Q: The target is a bacterial mRNA interferase: MKEQFEIWLVNLNPSRGTEPGKIRPSVVIQTNLLNQLDHPSTLICPITSQLSDEENILRVKVEGKGTGLEQESEILVDQIRALDNRRFIEKLGKINKEKALELQRKLKAVLDF

The starting antibody Fv is: VH: QVQLVQSGAEVKKPGASVKVSCKASGYNIRFLAMNWMRQAPGQGLEWMGWIDLYFDKITYADKFQGRVTFTLDTSISTAYMELSRLRSDDTAVYYCARQGYDDLGNALLYWGQGTLVTVSS VL: DVVMTQSPLSLPVTLGQPASISCRSSQSLLDSDGKNLLHWYLQKPGQSPQLLIYLASNRLSGVPDRFSGSGSGTDFTLKISRVEAEDVGVYYCMQSLGGLYTFGQGTKLEIK

Predicted starting complex, target first:
Amino acid sequence: MKEQFEIWLVNLNPSRGTEPGKIRPSVVIQTNLLNQLDHPSTLICPITSQLSDEENILRVKVEGKGTGLEQESEILVDQIRALDNRRFIEKLGKINKEKALELQRKLKAVLDF
Amino acid sequence: QVQLVQSGAEVKKPGASVKVSCKASGYNIRFLAMNWMRQAPGQGLEWMGWIDLYFDKITYADKFQGRVTFTLDTSISTAYMELSRLRSDDTAVYYCARQGYDDLGNALLYWGQGTLVTVSS
Amino acid sequence: DVVMTQSPLSLPVTLGQPASISCRSSQSLLDSDGKNLLHWYLQKPGQSPQLLIYLASNRLSGVPDRFSGSGSGTDFTLKISRVEAEDVGVYYCMQSLGGLYTFGQGTKLEIK
């Protein structure tokens, strides 16, 4: 069962022709109220290893123990997606409480809540 | 930590086959493509293809189509490359490499140590 | 087939001086997301290749900041701002567009 703020390896797109499919890390941002009810899709933000040069509301830096990430990375706060639960591959880890609070603040800012 | 450990050096005669193994640890080989490359003595890197169990897809470079076979044994986390009808110009160091996630543009992130295959009469 | 052409093929450099390696592709390496699918590797003597730069300009974690990549489309450059002894080896560019990968010929960097 996926939980909010876990980092999962996800299938974003199927492969086409000779092109490989798109598999990358993402953080679950969906409320556990929906996750616990087996809602058929899950809201995520993708994670990228292409780091920004400066602090901004569109990025949260993620690194360290417990994340399962292979590179220093950033959460793409404004690239919210709903993924079918069948696209979740493997849990990599979880962001820490400090980063979860930062992500929540930036999600509110990006959505003007 | 991701690690790829390849089988030892091999000496083969022309016309034989060779099967090189690449044992993976630190990730699940079901989920990310394994690539194979070779490097003839004193020459550059040459891509041979990749196998991706998750998408059920294998791609061979045209030069090797019909002579190379990629397989995976997920029970022992091992990838294999088999090259048949060997010729002296197949003498090379053979490498496995796992590609990164999509955000790395499929760059070859982790490499095995290489396996020398020598084809001589 | 996408052809990758490196220059120079041999690059003798004095320690502490800059170095520049060019890589050109026979077709654009921009994908549909606007990313350049071009990567740089270093193969040190007696070692396996190692990834340095991915997507034209992104340094892999742990790669020194004296390495930088630039370029777009068909023309790409790897620069070393101050060459050190540990930078000796063969540098390869590789394209990954469309799932059929191609390496450049390699550039051998030596200390003169």

Where do they meet?

A: The heavy chain covers strand residues Leu9, Ile23 and Ile89 and reaches Glu70, while the light chain meets loop residues Ser49, Gln50 and Gln71. Both touch the loop from Ser15 to Lys22. Binder residues carry H: or L:, target residues have no prefix, and numbering is sequential along each chain. All structures and binding changes here are computed, not measured.

Q: H:Phe31 rests against Ile89 and Glu90. Does the H:F31L variant gain or lose affinity?

A: Neither; predicted affinity is about unchanged, so the baseline stays. Leucine reaches the same partners, suggesting the ring is dispensable.

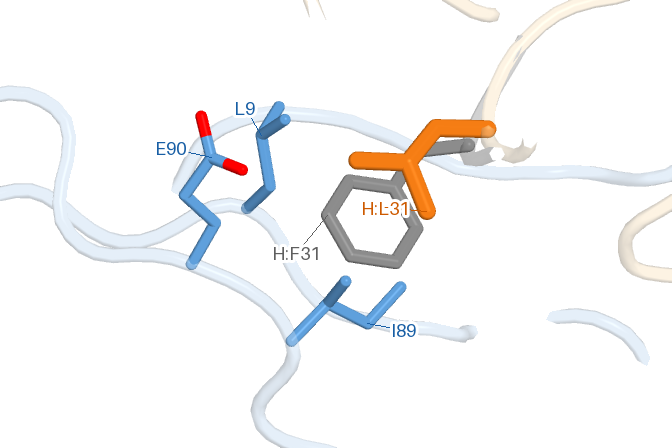
H:F31L beside Ile89 and Glu90, with the old side chain gray, the new one orange and target residues blue. Here and below, any dashes link polar atoms that lie close in one sampled model; the discussion ignores those that don't recur across predictions.

Q: H:Leu104 grazes Ser49. Is binding preserved, improved or reduced following H:L104M?

A: Preserved in the prediction, and the substitution is set aside. Methionine only brushes Ser49 and Gln71, probably too lightly to matter.

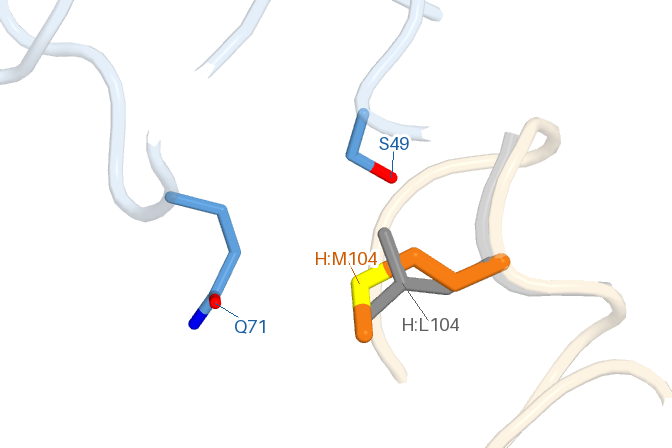
H:L104M near Ser49 and Gln71.

Q: Framework residue L:Tyr54 hydrogen-bonds to the side chain and backbone of Ser49. Is L:Y54F positive, negative or null for affinity?

A: Positive, as modelled, and it becomes the baseline. Phenylalanine lies against Ser49, while L:Ser61 gains hydrogen bonds to Gln71 and the Glu72 backbone. Removing the hydroxyl may let the light chain settle more favorably.

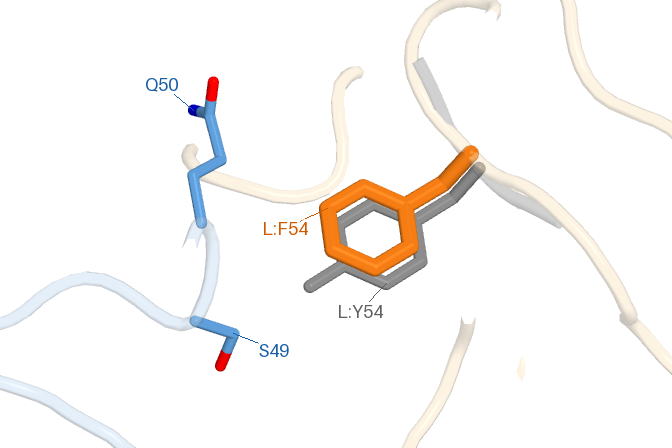
L:Y54F beside Ser49 and Gln50.

Q: H:Lys57 hydrogen-bonds to the Gly17 backbone. Is binding stronger or weaker with H:K57Y?

A: Weaker, by prediction, so lysine stays. Tyrosine leans on Ser15 instead, apparently a poor trade for a flexible amine that reaches the loop's backbone.

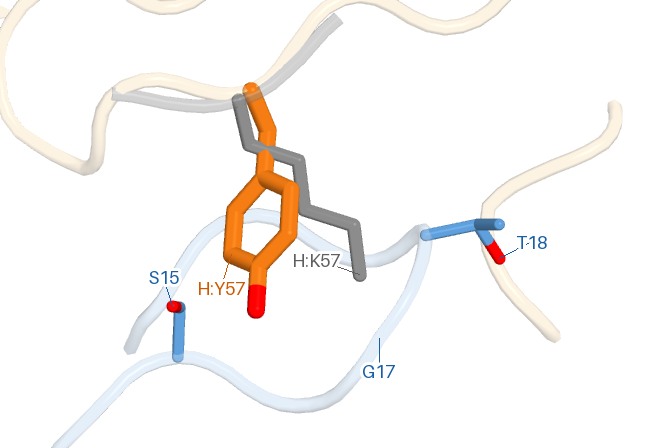
H:K57Y with Ser15, Gly17 and Thr18.

Q: H:Tyr101 contacts Leu9, Arg24, Pro25 and Glu70. Does H:Y101L gain or lose affinity?

A: Neither; computed affinity is similar, and tyrosine remains. Leucine keeps only Leu9, but a new contact between H:Leu32 and Ile23 may compensate.

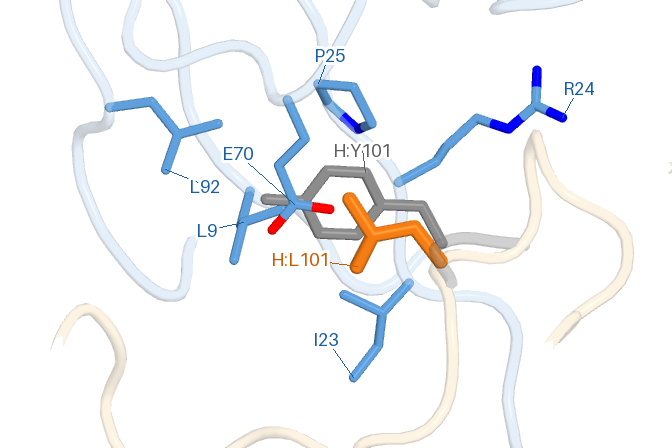
H:Y101L among Leu9, Arg24, Pro25 and Glu70.

Q: H:Tyr54 sits against Asn11, Ile23 and Ile89. Does H:Y54W preserve, improve or reduce binding?

A: Predicted binding is reduced, and the variant is dropped. Tryptophan retains both isoleucines but loses Asn11, perhaps because its larger ring fits less well.

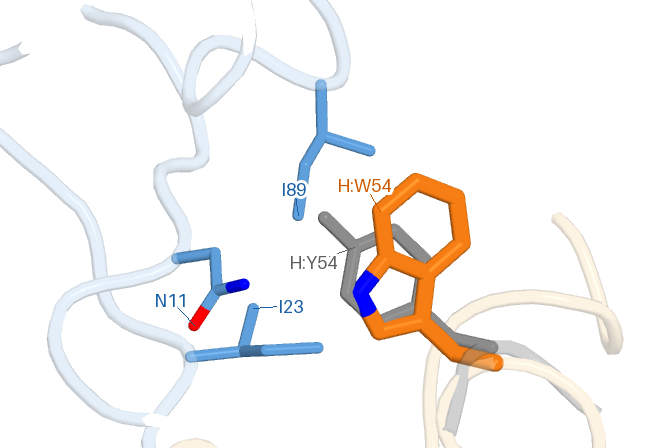
H:Y54W beside Asn11, Ile23 and Ile89.

Q: Back to H:Tyr101, against Leu9, Arg24, Pro25 and Glu70. How does H:Y101F rate for affinity?

A: Negative in the model, so it is not kept. Phenylalanine holds those contacts and adds Leu92, but H:Asp102 loses its salt bridge to Arg24 and L:Ser61 its bonds to Gln71. These indirect losses may be responsible. The missing hydroxyl alone is a poor explanation, since leucine lacks it too.

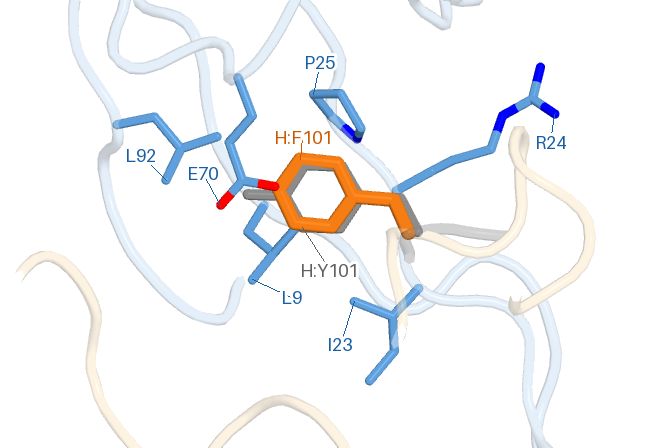
H:Y101F among Leu9, Arg24, Pro25, Glu70 and Leu92.

Q: H:Asn28 skims Glu90, L:Leu60 contacts Gln71, and L:Ser61 hydrogen-bonds to Gln71 and Glu72. Is H:N28M + L:L60I + L:S61M stronger or weaker?

A: It is predicted weaker, and the baseline stands. The first two positions keep similar contacts, but L:Met61 makes none of serine's hydrogen bonds. That is a plausible cause, though no variant isolates it.

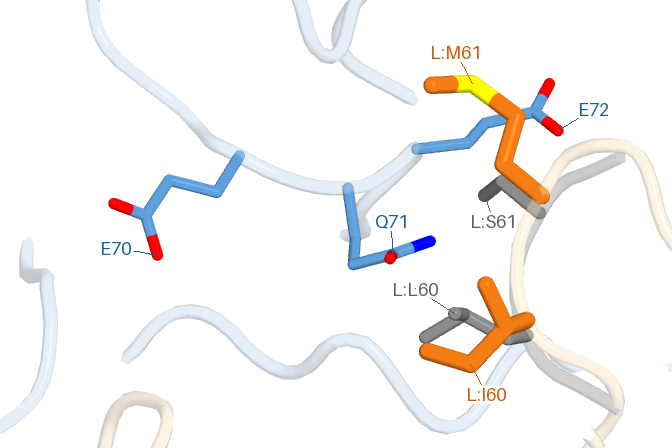
L:S61M and L:L60I near Glu70, Gln71 and Glu72.

Q: H:Arg30 has no lasting target contact, H:Phe31 meets Ile89 and Glu90, and H:Leu104 grazes Ser49. Does H:R30K + H:F31L + H:L104M gain or lose affinity?

A: It gains predicted affinity, and all three join the baseline. Their own contacts hardly change. Elsewhere, H:Ala33 meets Pro20, H:Trp50 meets Glu19 and H:Asp52 bonds to the Gly21 backbone, while a Ser15 contact and the salt bridges to Lys22 and Arg24 disappear. The binder may sit better on that loop, but no single substitution earns the credit: two were neutral alone, and H:R30K is untested separately.

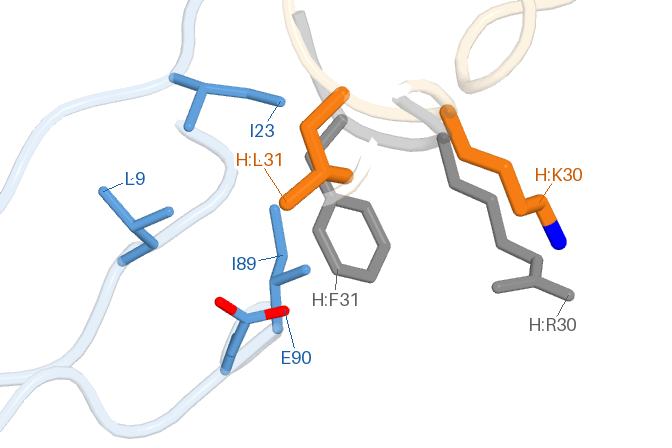
H:F31L and H:R30K with Ile23, Ile89 and Glu90.

Q: H:Leu109 lightly touches Glu70 and Gln71. Is binding preserved, improved or reduced following H:L109E?

A: Reduced, as computed, so leucine stays. Glutamate hydrogen-bonds to Gln71 but lies close to Glu70, which also loses its contact with H:Tyr110. Repulsion between the carboxylates probably outweighs the new bond.

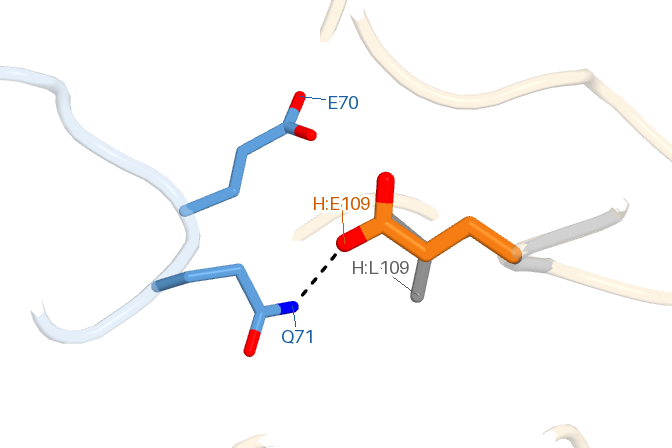
H:L109E beside Glu70 and Gln71.

Q: H:Asn28 and L:Lys35 brush Glu90 and Gln50 respectively, and H:Tyr101 still contacts Leu9, Arg24, Pro25 and Glu70. Is H:N28T + H:Y101R + L:K35F positive, negative or null?

A: Negative for predicted affinity, and none is retained. Threonine bonds to Glu90, phenylalanine rests on Gln50, and arginine forms a salt bridge with Glu70 but loses Arg24. These mostly favorable-looking contacts do not explain the result.

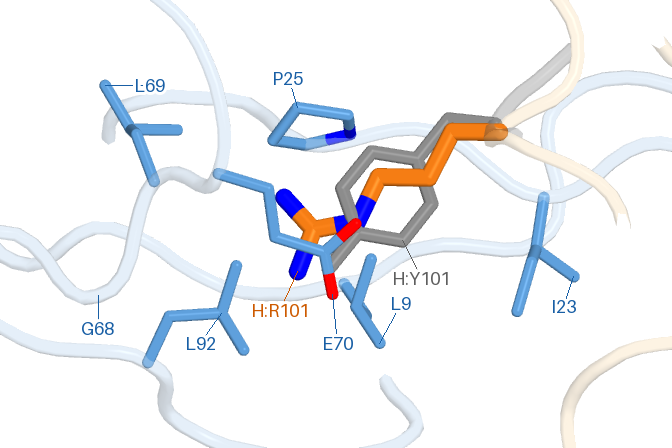
H:Y101R among Leu9, Pro25 and Glu70.

Q: L:Gly99 lies just within reach of Thr18, Glu19 and Pro20. Is binding stronger or weaker with L:G99R?

A: Weaker in the prediction, so glycine remains. Arginine only skims Thr18, and neighboring L:Gly98 loses its backbone hydrogen bond to that residue. The binder's loop may need glycine's small size or flexibility.

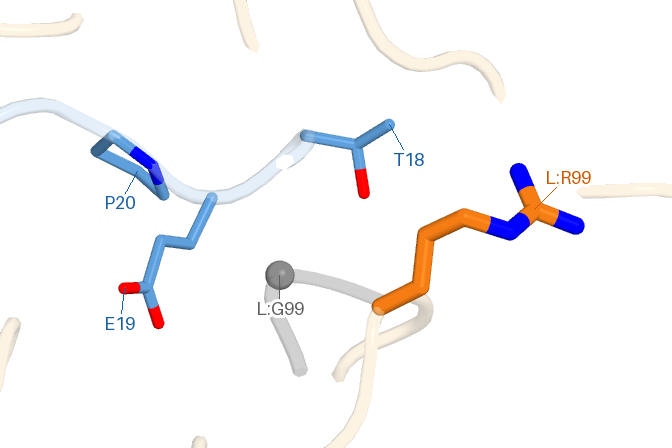
L:G99R near Thr18, Glu19 and Pro20.

Q: H:Tyr54 now contacts Ile23 and Ile89; H:Phe55 meets Asn11, Gly21 and Ile23; and L:Leu55 touches Gln50. Does H:Y54H + H:F55I + L:L55G gain or lose affinity?

A: Neither; expected affinity is about the same, and the baseline holds. Histidine keeps both isoleucines and bonds to Asn11, H:Ile55 contacts Pro20 and Gly21, and glycine gives up Gln50. Gains and losses may cancel.

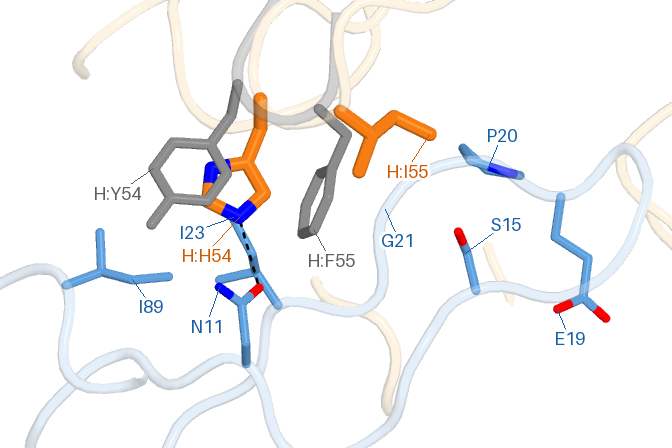
H:F55I and H:Y54H with Asn11, Pro20, Gly21, Ile23 and Ile89.

Q: H:Leu109 still grazes Glu70 and Gln71. Does H:L109F preserve, improve or reduce binding?

A: Modelled binding is preserved, and leucine is kept. The uncharged ring lies against Glu70, a gain perhaps offset by L:Leu60 and L:Ser61 losing their hold on Gln71.

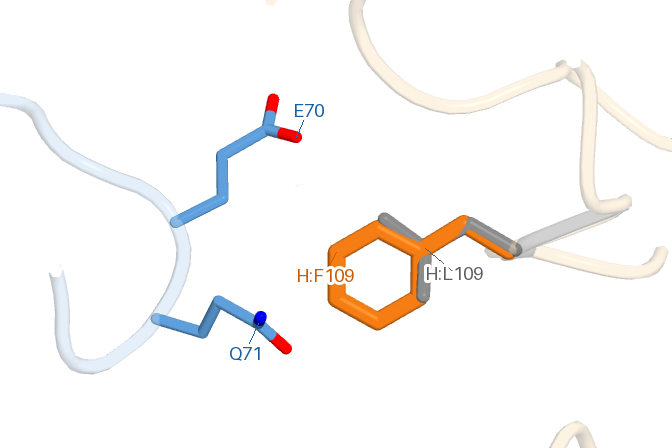
H:L109F beside Glu70 and Gln71.

Q: H:Gln99 rests against Pro20. Is H:Q99L positive, negative or null for affinity?

A: Positive, by prediction, and it enters the baseline. Leucine keeps that contact, and its hydrocarbon probably suits proline's nonpolar ring better than an amide does. H:Asp102 also settles against Ile23 and Arg24, and H:Asp103 bonds to Thr48.

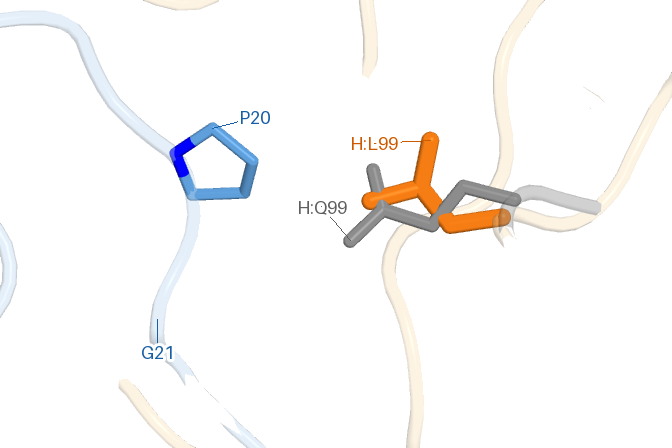
H:Q99L beside Pro20 and Gly21.

Q: Which design is best overall?

A: The one carrying H:R30K + H:F31L + H:Q99L + H:L104M + L:Y54F, which has a confidently modelled interface and is predicted to bind far better than the start: VH: QVQLVQSGAEVKKPGASVKVSCKASGYNIKLLAMNWMRQAPGQGLEWMGWIDLYFDKITYADKFQGRVTFTLDTSISTAYMELSRLRSDDTAVYYCARLGYDDMGNALLYWGQGTLVTVSS VL: DVVMTQSPLSLPVTLGQPASISCRSSQSLLDSDGKNLLHWYLQKPGQSPQLLIFLASNRLSGVPDRFSGSGSGTDFTLKISRVEAEDVGVYYCMQSLGGLYTFGQGTKLEIK

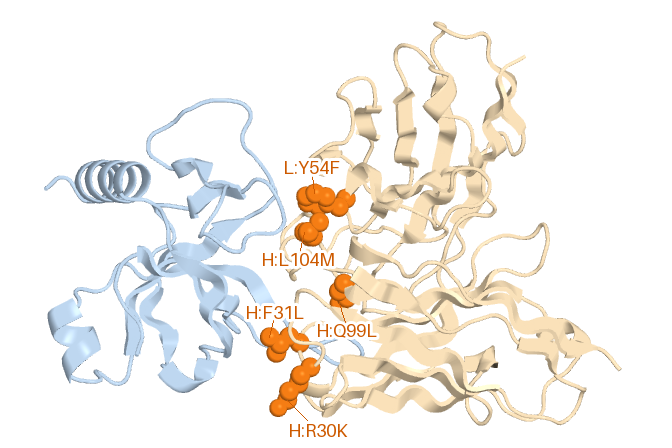
The final complex, with the target pale blue, the binder pale orange and substituted side chains as orange spheres.

Q: What does this target want from a binder?

A: The predictions favor nonpolar side chains at H:Leu99, against Pro20, and L:Phe54, against Ser49. The hydrophobic strand surface is covered by H:Leu31, H:Tyr54, H:Phe55 and H:Tyr101, with leucine serving about as well as the original aromatic at H:31 and H:101. Polar anchors surround it: H:Lys57 and L:Gly98 on the loop around Thr18, H:Asp102 on the Ile23 backbone, H:Asp103 at Thr48, H:Arg98 at Glu70, and L:Ser61 at Gln71 and Glu72.

They disfavor an acid beside Glu70, tryptophan at H:54, tyrosine at H:57, phenylalanine at H:101 and arginine at L:99. Extra contacts alone do not ensure better predicted binding, particularly when existing hydrogen bonds are lost.